# Shaping a minibinder against a DUF7320 protein

The target is a DUF7320 domain-containing protein.

Target sequence: MLSDAKFSHDEFIAKVKIFAQEVANRVPGSKVTLRRESSFNYVDAYIITVNNGKSNQHTQLALTGTGQVEMTNILGHI

Starting binder: SEEEEEARRRREEDAIFRRGRRELSRILRRRYGPRRAERVLLQLLLIVLGYEVEYGESTDTAYRRVLRRLEAQ

Folding the sequences together gives this model.
């Protein structure tokens, strides 16, 4: 929700790629894929799928009309 | 050199991330058991990296923020 900065579309794409690289570099055994996704609510969006052989997780990074980046993840409950 | 200094900083950052990952894994395994901990760990590591990349937080700050969210649940 909260973002400290406003990003151009090119800056957003660069951050998505850096995020994917950091996951691949720092999460052991991870396989990372990117899928571009269209949405009425966002200028652009990517789904980052991460599989580490034990779990498969999805994170959405999206650029809003106001230039903010939103990251959507789900924390487990209990 | 600048290259050597950058490589040293990267190694230091990687070591901090690995230490935080190890500590987080220990906490999660104790709270949820080994199978659930593995799923939750991956989720939380992605959030840590998101805070670092998207918001520019240090690794230590990002882990503390994630731990606070976990404790609030």
């Amino acid at each position: 929700m909260l973002s400290d900065a406003k990003f151009s579309h090119d800056e957003f794409i660069a951050k998505v790629k850096i995020f994917a690289q950091e996951v691949a570099n720092r999460v052991p055994g991870s396989k990372v894929t990117l899928r571009r996704e269209s949405s009425f609510n966002y200028v652009d969006a990517y789904i980052i799928t991460v599989n580490n052989g034990k779990s498969n997780q999805h994170t959405q990074l999206a650029l809003t009309g106001t230039g903010q980046v939103e990251m959507t993840n789900i924390l487990g409950h209990i | 050199s600048e290259e050597e200094e950058e490589a040293r900083r990267r190694r230091e950052e990687d070591a901090i991330f690995r230490r935080g990952r190890r500590e987080l894994s220990r906490i999660l395994r104790r709270r949820y058991g080994p199978r659930r901990a593995e799923r939750v760990l991956l989720q939380l590591l992605l959030i840590v990296l998101g805070y670092e990349v998207e918001y520019g937080e240090s690794t230590d700050t990002a882990y503390r923020r994630v731990l606070r969210r976990l404790e609030a649940q």

All structures and binding outcomes here are computed, not measured.

## The binder's second helix and its neighbours

Problem: The first design makes three binder replacements: Arg39 to Ala, Gly50 to Ala and Tyr55 to Ala. Is it a tighter or a looser binder than the start?

Solution: Tighter, by prediction. Gly50 only grazes target Phe19 and Met71, whereas Ala50 rests against both and against target Leu2. Binder Tyr51 and Glu54 also gain contact with that leucine, while positions 39 and 55 remain peripheral. The added methyl plausibly fills a gap and steadies the helix, but no replacement is tested alone. All three carry forward into the reference, the best design so far.

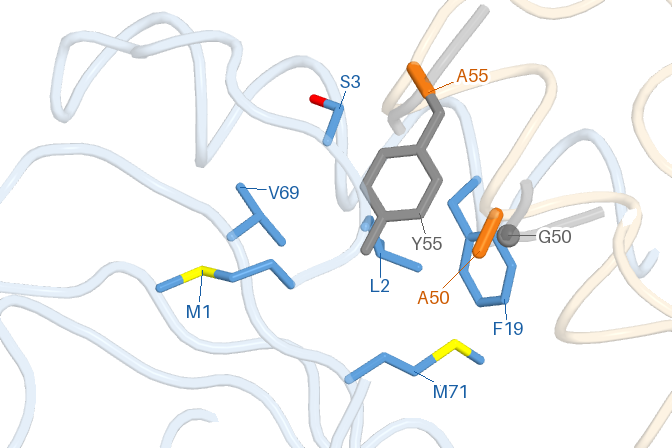
Gly50 to Ala and Tyr55 to Ala near target Leu2, Phe19 and Met71, with old side chains gray, new ones orange and target residues blue. Throughout, dashed lines are the polar contacts of just the one model drawn; the discussion ignores those that don't recur across predictions.

Problem: Should we prioritize a design with Leu49 to Phe, Ala55 to Val and Arg65 to Phe?

Solution: No, predicted binding falls sharply. In the reference, Leu49 nestles against target Phe19, Glu22, Val23 and Arg26, and Arg65 hydrogen-bonds to the backbone of target Leu2. The new design cannot be placed reliably, so the cause stays open.

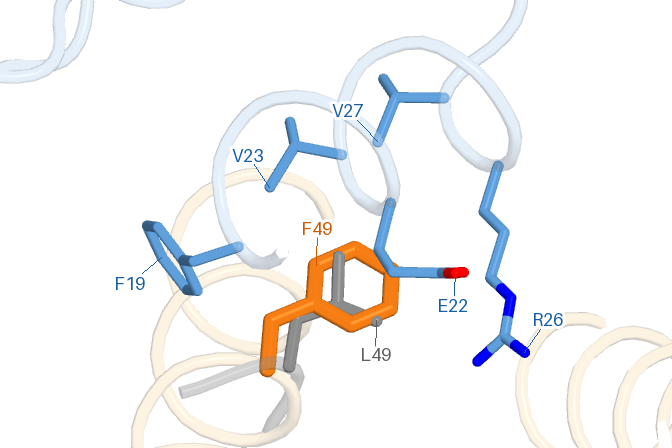
Leu49 to Phe beside target Phe19, Glu22, Val23 and Arg26.

Problem: In what direction, if any, would Ala39 to His, Leu49 to Ser and Tyr51 to Phe move binding?

Solution: Far downward, in the prediction, and no trustworthy arrangement emerges. Small, polar serine may be a poor substitute for Leu49 against the target helix, though the other replacements could contribute.

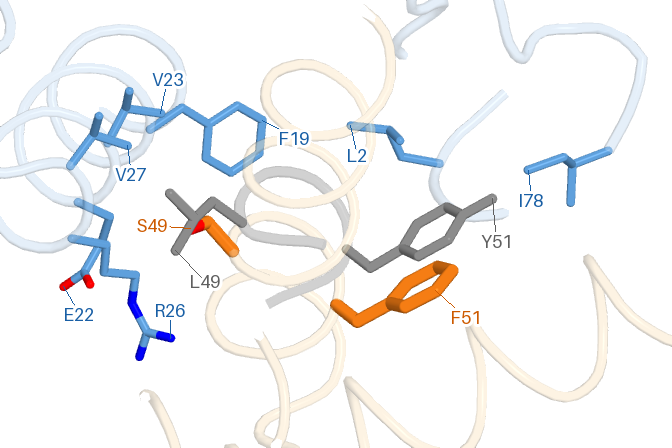
Leu49 to Ser and Tyr51 to Phe, with target Leu2, Phe19 and Val23.

Problem: Do Leu46 to Trp, Tyr51 to Phe and Arg65 to Lys strengthen or weaken the complex?

Solution: They greatly weaken the modelled complex, leaving its geometry uncertain. Leu46 normally fits against target Phe19, Val23 and Val50. Tryptophan may overfill that site, but its effect is not isolated.

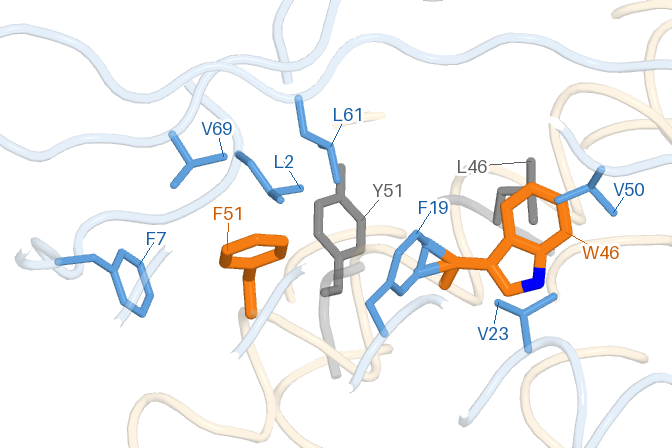
Leu46 to Trp and Tyr51 to Phe, with target Leu2, Phe19, Val23 and Val50.

Problem: Do Ala39 to Asn, Ala50 to Trp and Gln73 to Tyr raise, lower or preserve binding?

Solution: They lower predicted binding. Asn39 hydrogen-bonds to target Ser55, Tyr73 makes no lasting contact, and Trp50 extends to target Phe7, Lys15, Val16, Leu61 and Val69. However, binder Leu49 and Val53 lose target Glu22, so the large ring may be shifting its neighbours.

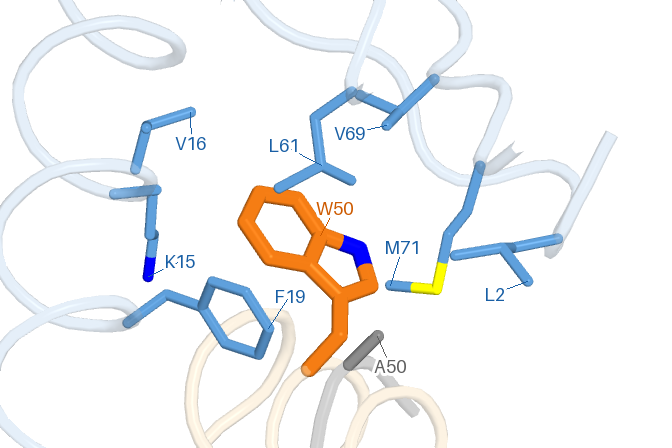
Ala50 to Trp among target Leu2, Phe19, Leu61 and Met71.

## The rim and the binder's third helix

Problem: Does Leu44 to Met compromise recognition of the target?

Solution: No, predicted recognition is essentially unaffected. Neither side chain holds a contact with the target, and the reference keeps leucine.

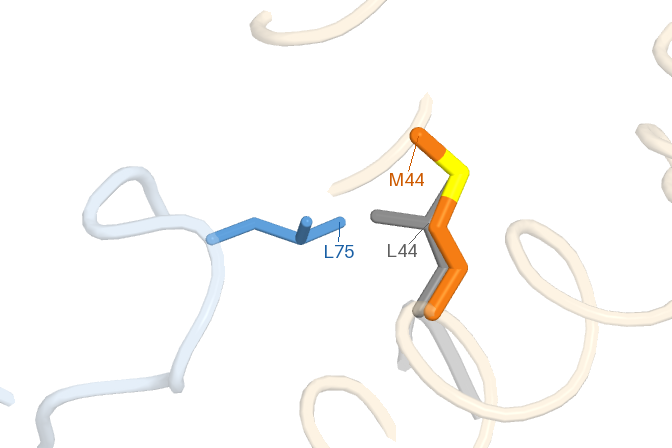
Leu44 to Met, with target Leu75.

Problem: Relative to the reference, does Ala55 to Phe give a tighter or a looser binder?

Solution: Looser, as computed. The ring reaches target Met1 and Ser3, but binder Ala50, Glu54 and Arg65 all lose their hold on target Leu2. Bulk here seems to displace the target's N-terminus.

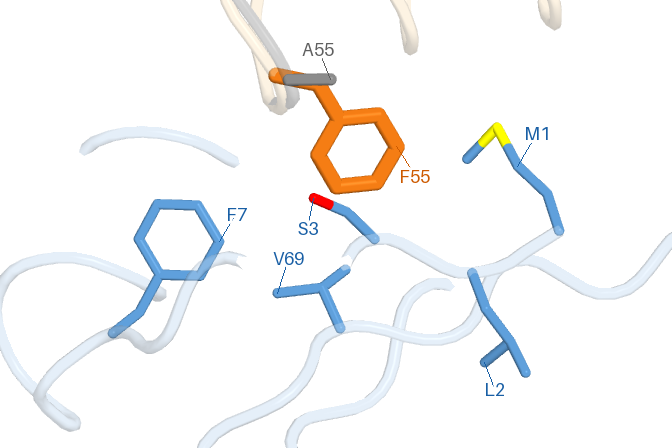
Ala55 to Phe beside target Met1, Leu2 and Ser3.

Problem: Should we prioritize Thr59 to Gln?

Solution: No, expected binding drops steeply. Both side chains merely brush target Arg26. Binder Glu13 gains a salt bridge to that arginine and binder Arg65 loses its hydrogen bond, but these changes do not explain so large a fall.

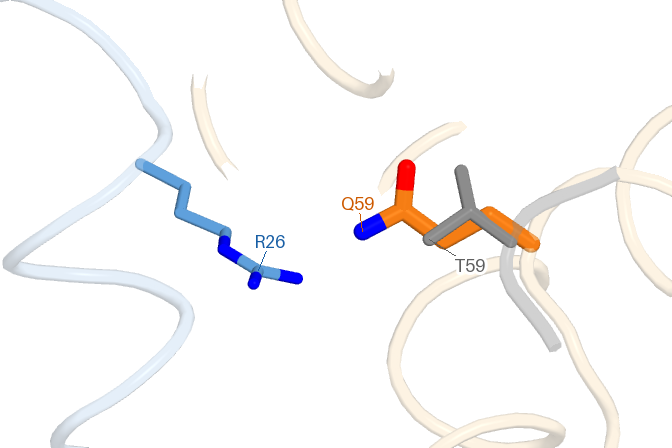
Thr59 to Gln, with target Arg26.

Problem: Which way, if any, would Gln43 to Ile move binding?

Solution: Predicted binding stays about where it is. Glutamine skims target Gln57, while isoleucine lies against both it and target Leu75. The extra contact brings no clear benefit, so Gln43 stays.

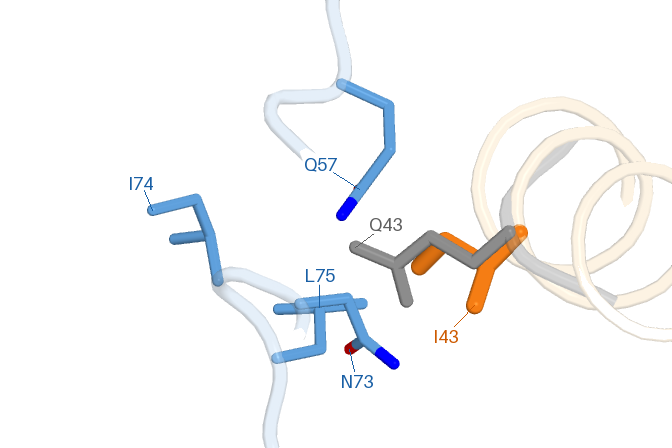
Gln43 to Ile near target Gln57 and Leu75.

Problem: Does Arg65 to His strengthen or weaken the complex?

Solution: Neither, by prediction. Histidine gives up the hydrogen bond to the backbone of target Leu2, suggesting that this bond is dispensable. The reference is unchanged.

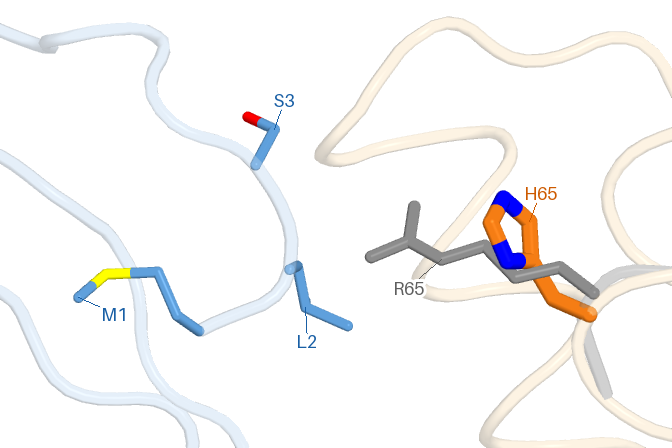
Arg65 to His near target Met1, Leu2 and Ser3.

## The target's hydrophobic pocket and C-terminal end

Problem: Do Leu44 to Asn, Leu49 to Gly and Glu54 to Tyr raise, lower or preserve binding?

Solution: They lower computed binding severely. Tyr54 enters a pocket lined by target Leu2, Phe7, Phe12, Lys15, Leu61 and Val69, and position 44 stays out of contact. Gly49, however, keeps only a glancing touch on target Phe19. Lost packing and a more flexible helix may outweigh anything the ring offers.

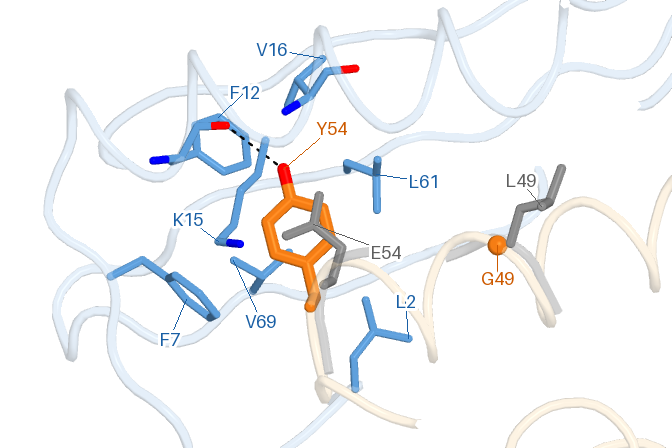
Glu54 to Tyr and Leu49 to Gly, with target Phe7, Phe12, Lys15 and Leu61.

Problem: Does Arg69 to Asp compromise recognition?

Solution: No, modelled recognition is about the same. The charge reverses and contact with target Ile78 disappears, so that contact probably matters little. Arg69 remains.

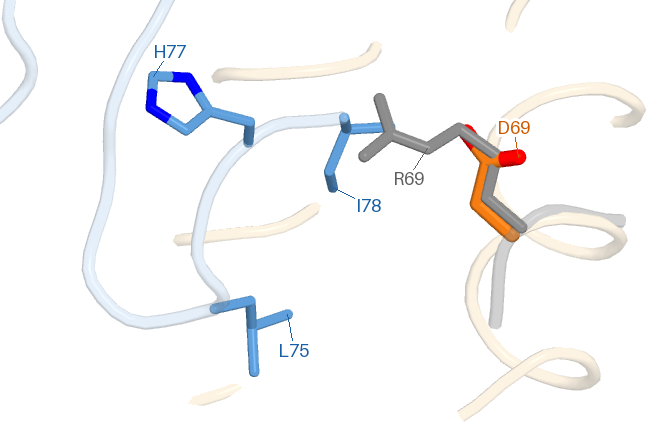
Arg69 to Asp near target Leu75, His77 and Ile78.

Problem: Is the Glu54 to Phe design a tighter or a looser binder than the reference?

Solution: Tighter, according to the prediction. Glutamate leans only on target Leu2, whereas phenylalanine also meets target Phe7, Lys15, Val16, Phe19, Leu61 and Val69. A nonpolar ring likely suits this greasy pocket better than a carboxylate, which is costly to take out of water. Phe54 joins the three alanines in the new reference.

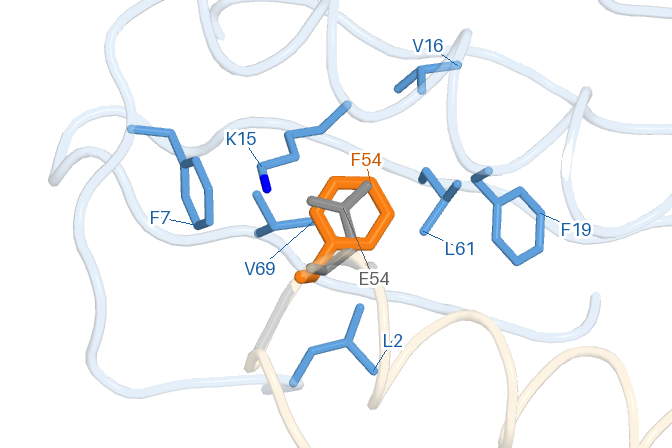
Glu54 to Phe among target Leu2, Phe7, Val16, Phe19, Leu61 and Val69.

Problem: Should we prioritize Ile47 to Gln?

Solution: There is no particular reason to, as predicted binding hardly changes. Either side chain lies against target Met71, so this site appears to tolerate polarity. Ile47 stays.

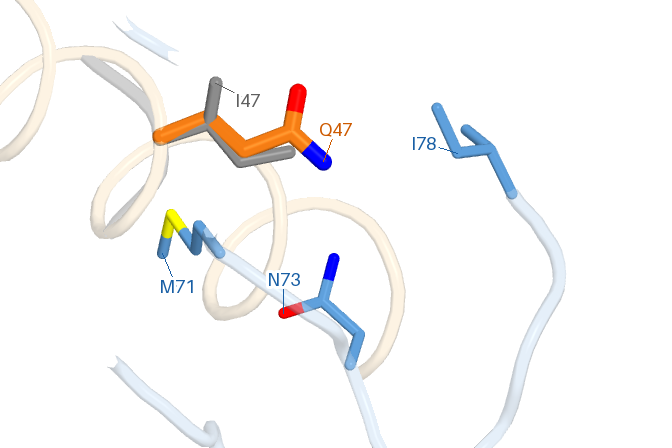
Ile47 to Gln beside target Met71 and Asn73.

Problem: In what direction, if any, would Tyr32 to Asp, Glu38 to Met and Phe54 to Trp move binding?

Solution: Steeply downward, as modelled. Trp54 occupies the pocket but misses target Phe19, and Met38 forfeits the salt bridge to target Lys54. Position 32 has no stable target contact either way, yet its helix loses contacts with target Arg26 and Pro28. The blame cannot be assigned to one replacement.

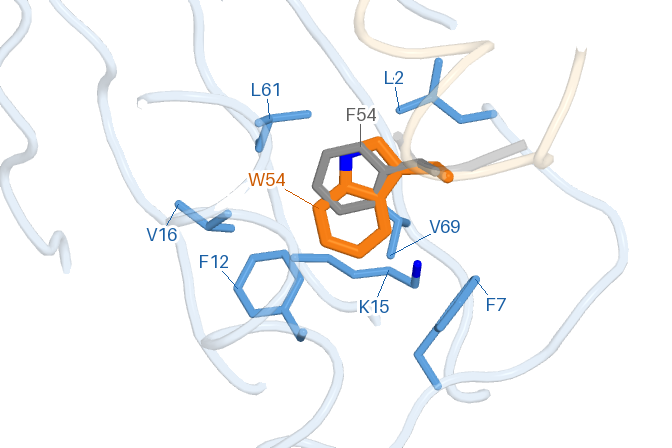
Phe54 to Trp among target Phe7, Phe12, Lys15 and Val16.

## The flanks and the binder's first helix

Problem: Do Glu38 to Pro, Gln43 to Arg and Leu49 to Ile strengthen or weaken the complex?

Solution: Neither, in the prediction. Pro38 touches target Lys54 without a salt bridge, and Arg43 trades target Gln57 for Asn73 and Ile78. Ile49 retains target Phe19, Glu22 and Val23, suggesting that a similar aliphatic side chain can serve. None is carried forward.

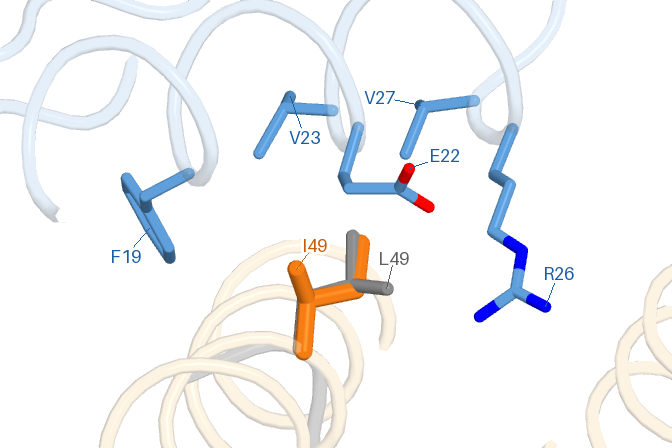
Leu49 to Ile beside target Phe19, Glu22 and Val23.

Problem: Does Gln43 to Arg alone raise, lower or preserve binding?

Solution: It roughly preserves predicted binding. Arginine exchanges a hydrogen bond with target Gln57 for packing against target Asn73. The backbone of binder Ala39 picks up that glutamine, perhaps compensating. The reference stands.

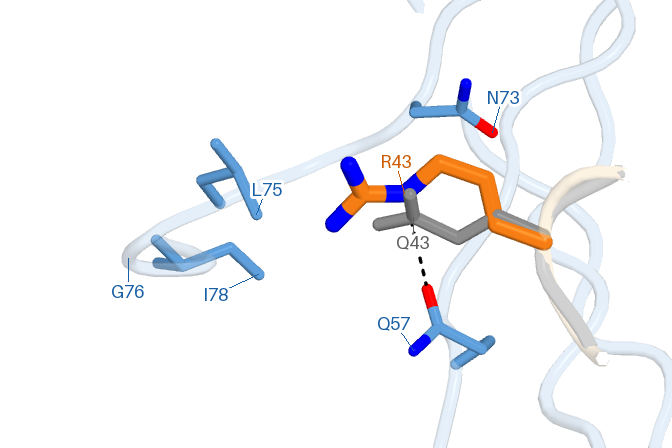
Gln43 to Arg near target Gln57 and Asn73.

Problem: Do Arg21 to Trp, Ala39 to Asp and Thr59 to Asp compromise recognition?

Solution: Yes, predicted recognition suffers badly. Asp39 hydrogen-bonds to target Ser55 and Gln57, and Asp59 pairs with target Arg26. But Trp21 abandons target Arg26 and Pro28, and binder Asp14 and Phe17 also release that arginine. Detaching the first helix may cost more than the new polar contacts repay.

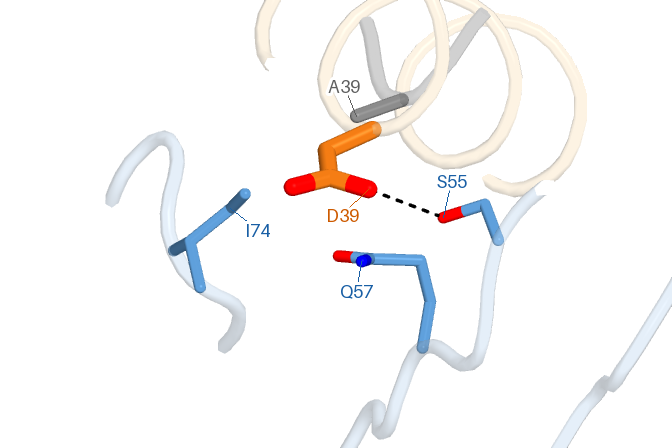
Ala39 to Asp beside target Ser55 and Gln57.

Problem: Does Leu28 to Val give a tighter or a looser binder?

Solution: Neither; computed affinity roughly matches the reference, which is kept. Position 28 does not engage the target. Binder Glu38 loses its salt bridge to target Lys54, apparently at little cost.

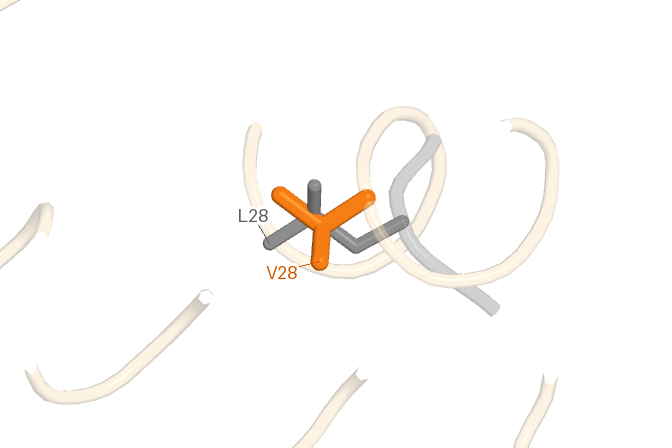
Leu28 to Val, with no target residue near enough to draw.

## The whole interface

The best design carries Arg39 to Ala, Gly50 to Ala, Glu54 to Phe and Tyr55 to Ala. It is predicted to bind far better than the start, with a confidently modelled interface.

Its sequence: SEEEEEARRRREEDAIFRRGRRELSRILRRRYGPRRAEAVLLQLLLIVLAYEVFAGESTDTAYRRVLRRLEAQ

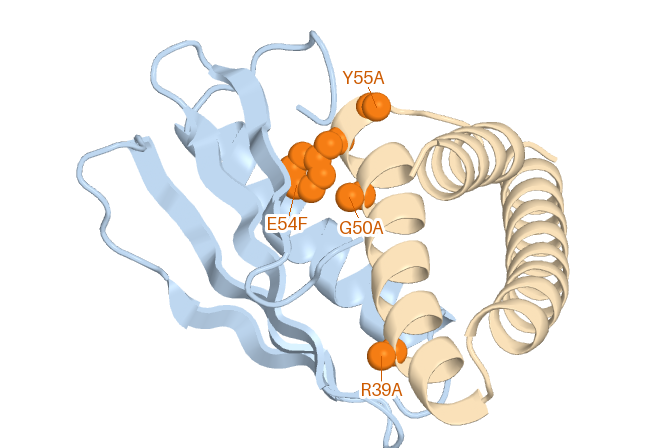
The final complex, with the target pale blue, the binder pale orange and side chains that differ from the start as orange spheres.

The predictions favor a hydrophobic face on the binder's second helix. Leu46, Leu49 and Val53 cover the target helix around its Phe19, and binder Phe54, the one gain traced to a single replacement, fills the adjoining pocket. They also favor small side chains at binder positions 50 and 55, and keeping binder Asp14, Phe17 and Arg21 around target Arg26. Binder positions 28, 43, 44, 47, 65 and 69 tolerate the single replacements tried.

They disfavor Phe at binder position 55 and, for unclear reasons, Gln at 59. Trp at 46, 50 or 54, Tyr at 54, and Phe, Ser or Gly at 49 deserve caution, although each appears only alongside other replacements. Added contacts are no guarantee of better predicted binding, especially when established ones are lost.